# Substitutions in a nanobody against Dnd system-associated protein 4

The target is Dnd system-associated protein 4, a bacterial protein; the chain shown may be one domain of it.

Target sequence: MDLLKRIKDRAPEYDAIHESLITKFTLVQGGRAGTSTDESAWEQGKYFSTKYEIYMYAALLGLKNDYRVPFSKDAKKEKFMEIRSWQPPKLVDYVMMCLLAKSDIDFNELEKMEEAEVEKQILAYRKLLEEYANGGFDKIRAKMEAEPGFFDSNDNCFIDLLDLK

Starting nanobody, the binder, numbered sequentially along the chain: QVQLQESGGGLVQAGGSLRLSCAAAGRTDDIFNMGWFRQAPGKEREFVGTMNLLNGKTYYADSVKGRFIISRDNAKNTVYLQMNSLKPEDTAVYYCAAGEEVLDPNPEYDYWGQGTQVTVSS

Predicted starting complex, target first:
Amino acid sequence: MDLLKRIKDRAPEYDAIHESLITKFTLVQGGRAGTSTDESAWEQGKYFSTKYEIYMYAALLGLKNDYRVPFSKDAKKEKFMEIRSWQPPKLVDYVMMCLLAKSDIDFNELEKMEEAEVEKQILAYRKLLEEYANGGFDKIRAKMEAEPGFFDSNDNCFIDLLDLK
Amino acid sequence: QVQLQESGGGLVQAGGSLRLSCAAAGRTDDIFNMGWFRQAPGKEREFVGTMNLLNGKTYYADSVKGRFIISRDNAKNTVYLQMNSLKPEDTAVYYCAAGEEVLDPNPEYDYWGQGTQVTVSS
Repeated sequence: MDLLKRIKDRAPEYDAIHESLITKFTLVQGGRAGTSTDESAWEQGKYFSTKYEIYMYAALLGLKNDYRVPFSKDAKKEKFMEIRSWQPPKLVDYVMMCLLAKSDIDFNELEKMEEAEVEKQILAYRKLLEEYANGGFDKIRAKMEAEPGFFDSNDNCFIDLLDLK
Repeated sequence: QVQLQESGGGLVQAGGSLRLSCAAAGRTDDIFNMGWFRQAPGKEREFVGTMNLLNGKTYYADSVKGRFIISRDNAKNTVYLQMNSLKPEDTAVYYCAAGEEVLDPNPEYDYWGQGTQVTVSS
């Protein structure tokens, strides 16, 4: 059984409170025929092509800072498409492997588990992804509030944010 | 979003045994810990024991260690508290609790049952 394949069949959620932040830095999807150049989109602060790209960035930011933020019980949640549909595959695999290193999954024990137990492991993994991404979004929001110009004049801002402590 | 229902409380003589059940319903996909607490009249609610639903590991308060056993059935949404060698000091309302924390073995608990009375007579 391929654990990563099963995890990729899941559609993670995000806290809708982050929607304005996501929209700020992401190209509009599903709109009219795309004619903007990379430079035009970058000048508008659209550093990410899709919502799941900024989501993967947020997950990496949370992982790097070891910072998870649980959703509140009354959070409005939005779903992505299944992870298997995300691009590019190399970035997806990198994020998934970083997250796996944070989990306590014992592959020898997986072989002994009943299906209900395996499903609980997959659910735990997805929850960790969601919480690390939520932590990453919280870090981006905090940076915007502390340094409002940080994301306006620095074309390496998201790389630089990853390198901060 | 998660409802917890305890059952199995009652009156029992000292030295006896009793088994409590806690059934979880609703959005149980988000539950990774289930445990038991108790509150005697006029006292603070105290921890009894907990089970991590990912690995089945259990932890108990010293006052009940060796006498109380937490288990679960093959249906993933029910945990049990087997209480043996009961003492009058075990008299309390017993509450089931469930938590969403994945990594911390001693988490805060997000959901609580309404409680079941256990009375141990001498």

Every structure and every binding effect described here is a model's computed judgement of the interface, not a measurement.

1. What happens to the starting design, which is the first working design, when F32W in CDR1 is combined with E101W in CDR3? The pair is predicted to be strongly damaging, and the working design stays as it is. Binder Phe32 lies against target Lys120, Leu123, Ala124 and Lys127, while binder Glu101 forms a salt bridge with target Arg68. With both Trp residues in place, the model settles on no reliable arrangement, so the new contacts cannot be read. One likely factor is that Trp101 has no negative charge to offer Arg68, but the two substitutions are not separated.

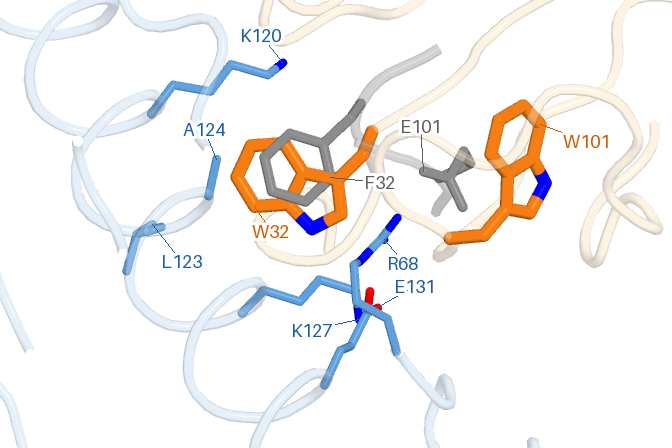
Close-up of F32W and E101W, with the old side chains in gray, the new ones in orange and target residues including Arg68, Lys120 and Ala124 in blue. These views use one predicted model apiece and draw its polar contacts as dashes; a bond that most other predictions lack is treated as absent in the text.

2. How does the working design respond to three substitutions at once: D30S and F32Y in CDR1, and L103Y in CDR3? The predicted effect is positive, and the triple variant becomes the working design. Residue 30 has no steady target contact before or after. Tyr32 keeps target Lys120 and Ala124 but gives up Leu123 and Lys127. Leu103 touched target Arg68 and Leu128; Tyr103 reaches Ser103, Asp104, Ala124 and Leu128, its side chain hydrogen-bonds to the backbone of Tyr125, and its own backbone bonds to Arg68. Contacts from binder Thr28, Asp29 and Arg72 disappear. The larger, partly polar Tyr103 may outweigh those losses, though the trial cannot credit it alone.

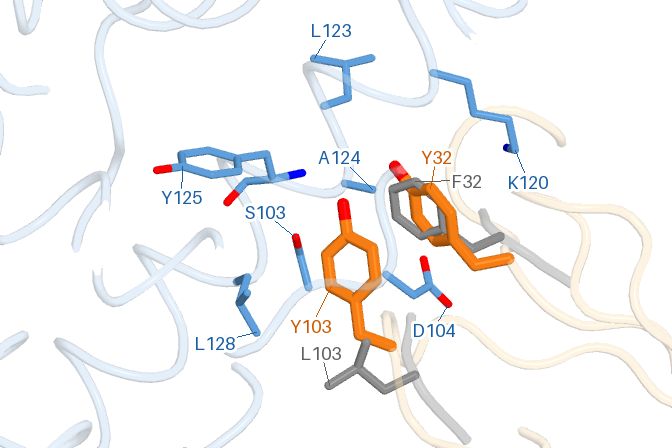
Close-up of L103Y and F32Y, with target residues including Ser103, Asp104, Lys120, Ala124 and Leu128.

3. Can the working design take L54M in CDR2 together with Y103W in CDR3? The combination is expected to hurt badly, and it is not carried forward. Binder Leu54 nestles against target Lys120, Gln121 and Ala124, and its backbone hydrogen-bonds to Gln121; Tyr103 has the contacts just described. The model gives no trustworthy pose for the variant. Trp is bulkier than Tyr and lacks its hydroxyl, which may suit this site less well, but Met54 could be equally responsible.

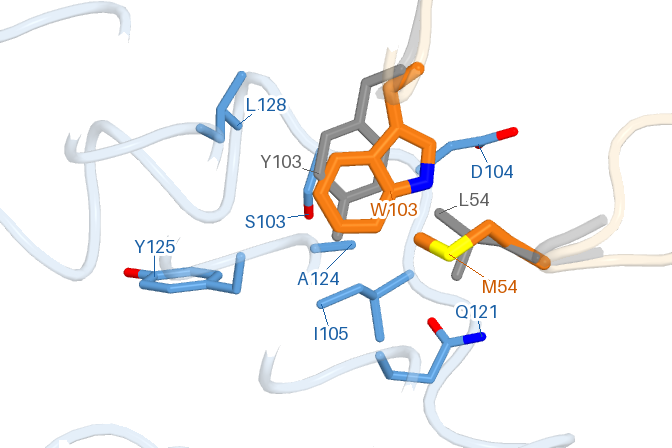
Close-up of Y103W and L54M, with target residues including Asp104, Ile105, Gln121, Ala124 and Leu128.

4. What if Tyr103 alone is cut down, by Y103S? The modelled interaction gets much weaker, so Tyr103 stays. Ser103 keeps the backbone hydrogen bond to target Arg68 and gains one to target Asp104, and binder Thr28 regains its backbone bond to Lys120. Lost are the contacts with target Ser103, Ala124 and Leu128 and the bond to the backbone of Tyr125. With a single substitution the cause is clearer: Ser is probably too small to replace the surface of the aromatic ring.

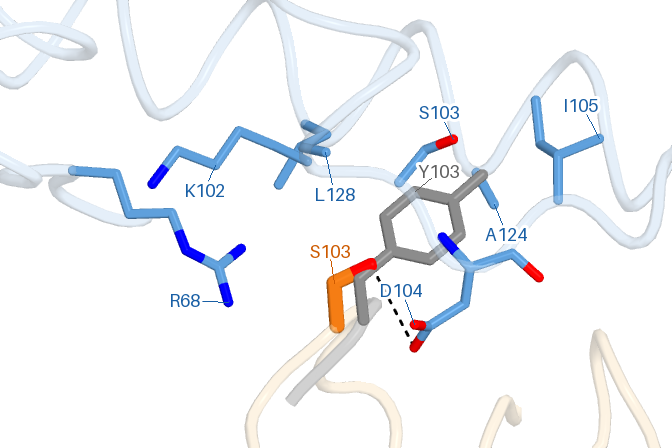
Close-up of Y103S, with target residues including Arg68, Ser103, Asp104, Ala124 and Leu128.

5. What do Y32S in CDR1 and L53M in CDR2 do together? They are predicted to be very harmful, and the working design is unchanged. Tyr32 rests on target Lys120 and Ala124, whereas Leu53 only grazes Lys120. No dependable pose emerges for the variant. Ser32 has no ring to cover those two target residues, which makes it the likelier problem, but Met53 is not cleared.

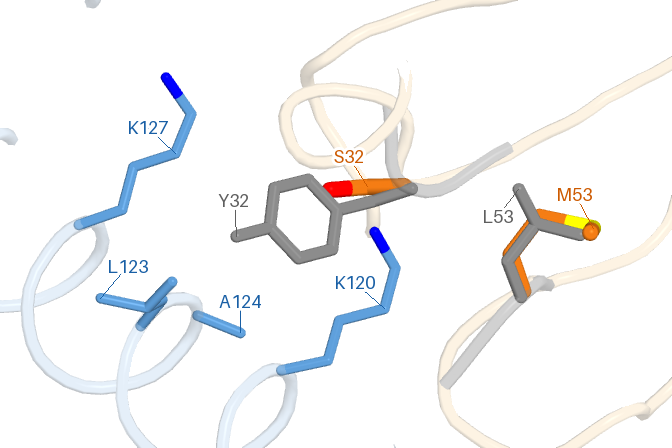
Close-up of Y32S and L53M, the variant laid onto the working design's pose, with target residues Lys120, Leu123, Ala124 and Lys127.

6. How does the working design fare with Y32N in CDR1 and both Y103L and Y111H in CDR3? The predicted effect is strongly negative, and none of the three is kept. Tyr32 and Tyr103 hold the contacts already described, while Tyr111 makes only slight contact with target Lys73. The variant's placement is too uncertain to interpret. Two aromatic rings are lost from the main contact area, a plausible reason for the damage, though the three effects cannot be divided.

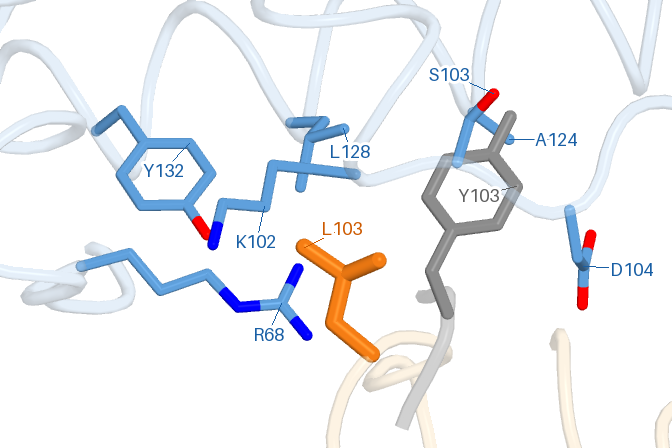
Close-up of Y103L, the variant laid onto the working design's pose, with target residues including Arg68, Asp104, Ala124 and Leu128.

7. Does it help to move the aromatic ring, removing one with Y32Q in CDR1 and adding one with L54Y in CDR2? The exchange is predicted to be severely damaging, and the working design remains. Before it, Tyr32 covers target Lys120 and Ala124, and Leu54 sits on Lys120, Gln121 and Ala124. Afterwards the model cannot place the binder with confidence. Gln32 is polar and not aromatic, and Tyr54 is much larger than Leu; either change may be at fault.

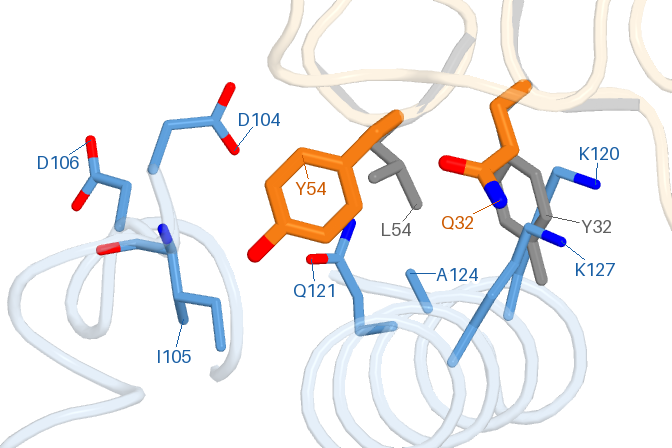
Close-up of L54Y and Y32Q, the variant laid onto the working design's pose, with target residues including Asp104, Lys120, Gln121 and Ala124.

8. What follows from I31V in CDR1 with Y103N and Y111F in CDR3? The modelled interaction gets far weaker, and the trio is dropped. Val31 keeps the backbone hydrogen bond to target Lys120 that Ile31 made, and Phe111 loses a faint touch on Lys73. The side chain of Asn103 bonds to the backbones of target Lys102 and Asp104 and still touches Ser103, Asp104 and Leu128, but contact with Ala124 and Tyr125 is gone. Binder Thr28 and Leu54 even gain contacts. Perhaps the new polar bonds do not make up for the missing ring.

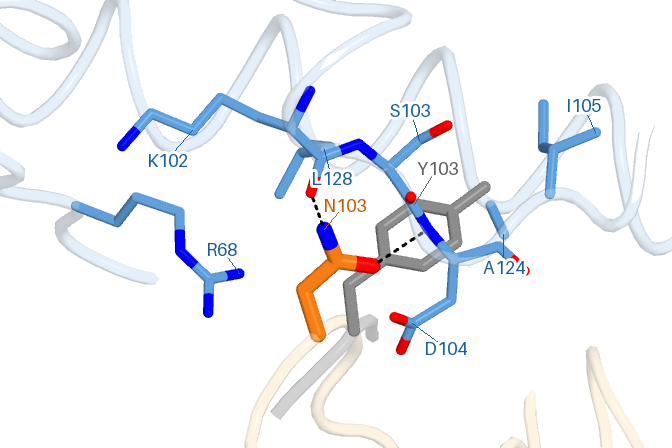
Close-up of Y103N, with target residues including Arg68, Lys102, Ser103, Asp104 and Leu128.

9. And if L53A in CDR2 is paired with Y103Q in CDR3? This pair is expected to hurt greatly, so the working design stands. Leu53 barely meets target Lys120, but Tyr103 spans Ser103, Asp104, Ala124 and Leu128. The variant yields no firm pose. Gln is polar and lacks a ring, so it may serve poorly beside Ala124 and Leu128; the share owed to Ala53 is unknown.

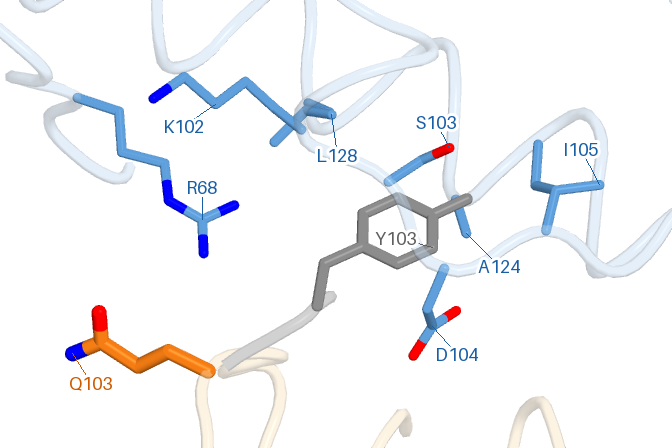
Close-up of Y103Q, the variant laid onto the working design's pose, with target residues including Arg68, Ser103, Asp104, Ala124 and Leu128.

10. What is the effect of D29E in CDR1 with D104F in CDR3? It is predicted to be highly damaging, and neither is adopted. The backbone of binder Asp29 hydrogen-bonds to target Lys120, and binder Asp104 lightly touches target Arg68. The variant's contacts cannot be read with any confidence. Glu preserves the charge of Asp, so the large, nonpolar Phe beside Arg68 is the more drastic change, though the trial does not isolate it.

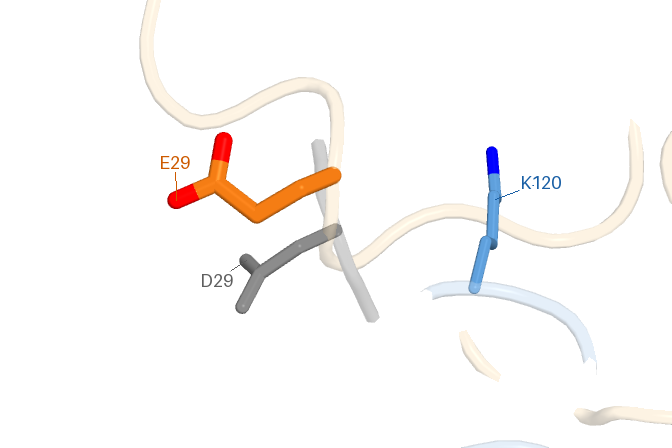
Close-up of D29E, with target residue Lys120.

11. How does the working design respond to Y32G in CDR1 plus L54I in CDR2? Strong harm is predicted, and both original residues stay. Tyr32 touches target Lys120 and Ala124; Leu54 adds Gln121 to the same two. No convincing arrangement is found for the variant. Gly32 has no side chain with which to cover the target, probably a greater loss than the change of shape from Leu to Ile.

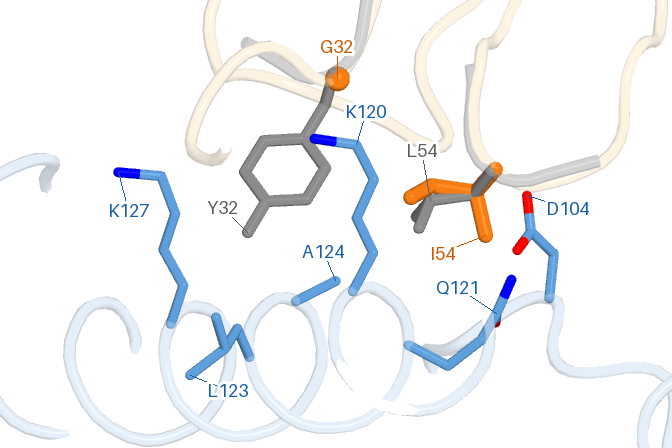
Close-up of L54I and Y32G, the variant laid onto the working design's pose, with target residues including Lys120, Gln121, Leu123 and Ala124.

12. What does Y103W do on its own? It is predicted to be damaging, though less severely than when L54M came with it, and Tyr103 is retained. Trp103 touches target Ser103, Asp104, Ile105 and Leu128, but loses Ala124, the backbone bond to Arg68 and the side-chain bond to the backbone of Tyr125. Meanwhile binder Asn55 bonds to the backbone of target Asp104, and binder Lys57 forms a salt bridge with that residue. Those gains apparently do not compensate; Trp's greater size and missing hydroxyl may explain the poorer match.

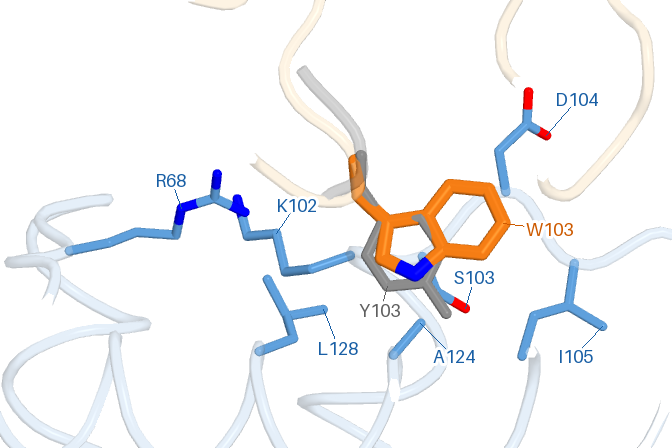
Close-up of Y103W, with target residues including Arg68, Ser103, Asp104, Ile105 and Leu128.

13. What if Y32W in CDR1 joins V102L and Y103K in CDR3? The predicted effect is strongly negative, and the working design is kept. Binder Val102 touches target Ala124, Lys127 and Leu128 and its backbone bonds to Arg68, while Tyr32 and Tyr103 flank it with their own contacts. The variant has no reliable pose. Lys103 brings a positive charge near Arg68 in place of a ring, a likely handicap, but three substitutions are entangled.

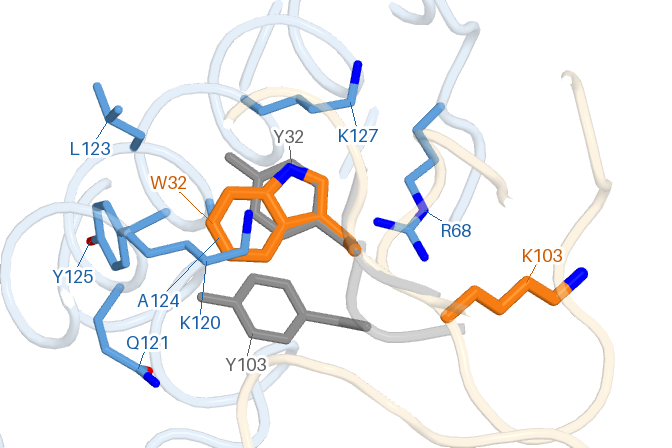
Close-up of Y103K and Y32W, the variant laid onto the working design's pose, with target residues including Arg68, Lys120, Ala124 and Lys127.

14. How do N55S in CDR2 and D104Q in CDR3 perform together? They are predicted to be advantageous, and both enter the working design. Binder Asn55 had a hydrogen bond to target Asp104, which Ser55 does not replace. Binder Gln104 touches target Arg68 as lightly as binder Asp104 did. The listed contacts therefore do not explain the gain, and it cannot be assigned to either substitution.

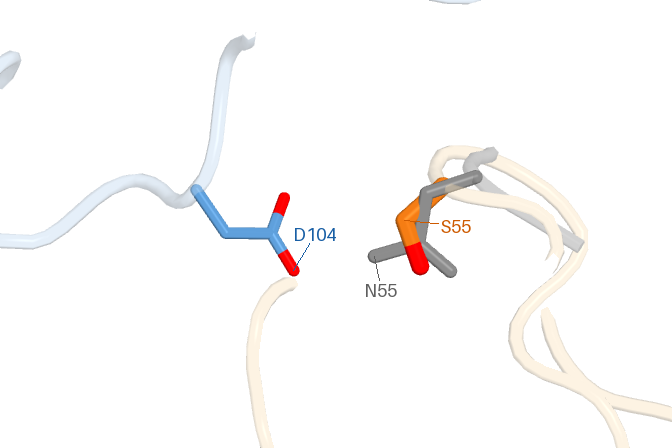
Close-up of N55S, with target residue Asp104.

15. Does the updated working design accept L54Y in CDR2 with Y103L in CDR3? The pair is expected to hurt severely, and it is rejected. Leu54 still rests on target Lys120, Gln121 and Ala124, and Tyr103 now also touches Ile105 and Tyr125. The variant gives no settled pose. Leu103 offers less surface than Tyr, and Tyr54 adds bulk where Leu was already in contact; which matters more is unresolved.

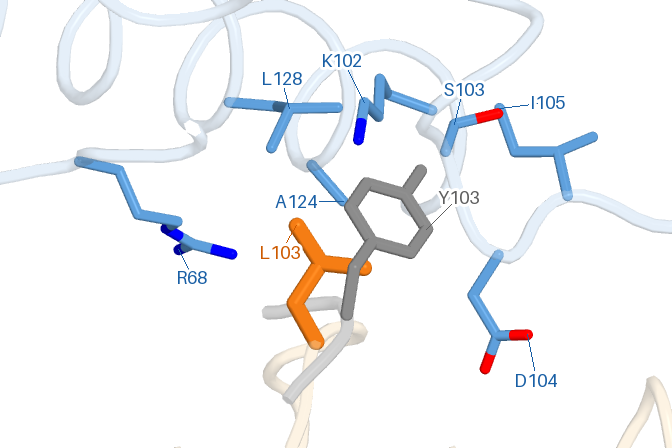
Close-up of Y103L, with target residues including Arg68, Ser103, Asp104, Ala124 and Leu128.

16. What happens when residue 32 alone is changed by Y32F, restoring the Phe of the starting design? The substitution is predicted to be helpful, and it becomes part of the working design. Phe32 keeps target Lys120 and Ala124 and adds Leu123, while the backbone of binder Thr28 regains its bond to Lys120. Removing a polar hydroxyl while keeping the ring probably suits the nonpolar Leu123 and Ala124.

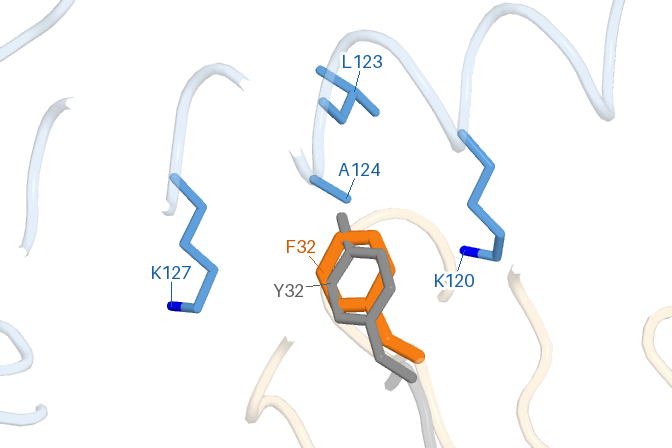
Close-up of Y32F, with target residues Lys120, Leu123, Ala124 and Lys127.

17. Finally, what do T28H and D29E in CDR1 do alongside Y103W in CDR3? Their combined effect is predicted to be harmful, and the working design holds. His28 only brushes target Lys120, losing Thr28's backbone bond, although the backbone of Glu29 now makes one. Trp103 touches everything Tyr103 did, adds Ile105 and Tyr125, and bonds through its backbone to Arg68. The contacts alone do not account for the decline.

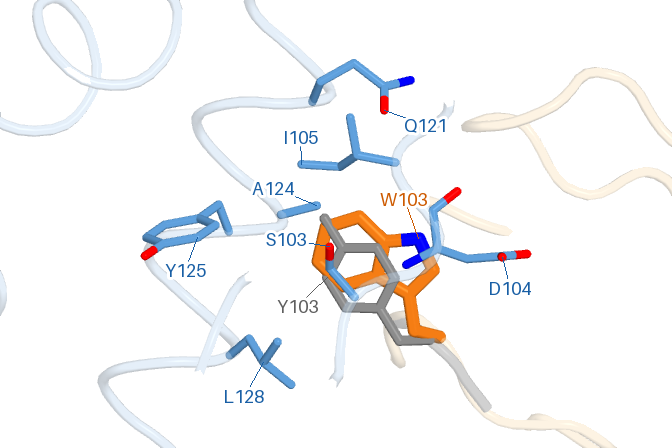
Close-up of Y103W, with target residues including Ser103, Asp104, Ile105, Ala124 and Leu128.

The overall best is the working design reached in trial 16. It differs from the start by D30S, N55S, L103Y and D104Q, and its predicted improvement over the start is large, with moderate confidence in the modelled interface.

Final sequence: QVQLQESGGGLVQAGGSLRLSCAAAGRTDSIFNMGWFRQAPGKEREFVGTMNLLSGKTYYADSVKGRFIISRDNAKNTVYLQMNSLKPEDTAVYYCAAGEEVYQPNPEYDYWGQGTQVTVSS

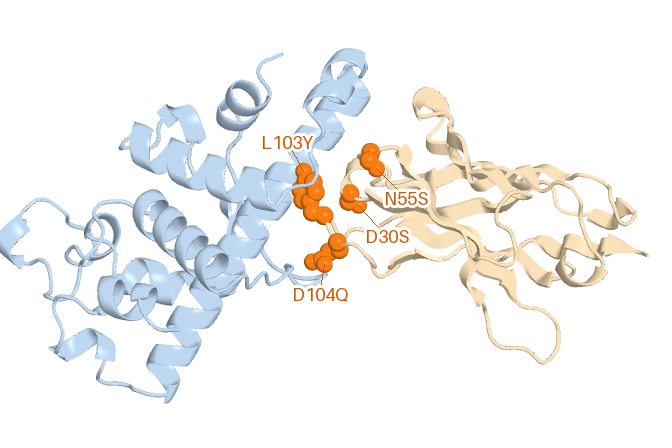
The whole final complex, with the target in pale blue, the binder in pale orange and the side chains that differ from the start as orange spheres.

What does this target want from a binder? The predictions favor a ring at position 32, against target Lys120, Leu123 and Ala124. Phe is preferred to Tyr there; Ser, Asn, Gln, Gly and Trp all appear in damaging trials, but always with other substitutions. At position 103 they favor Tyr, lying across target Ser103, Asp104, Ala124 and Leu128. Ser and Trp are each predicted to hurt there on their own, while Leu, Asn, Gln and Lys fail only in company.

Leu54 is worth keeping over target Lys120, Gln121 and Ala124, since every trial with Met, Ile or Tyr there is damaging, though none isolates the position. Ser55 and Gln104 are favored as a pair, for reasons the contacts leave open. Binder Glu100 and Asp110 form salt bridges with target Lys73; neither was varied, so keeping their negative charge is sensible rather than proven. Above all, avoid trading the ring at 103 for a small side chain, and be wary of doing so at 32.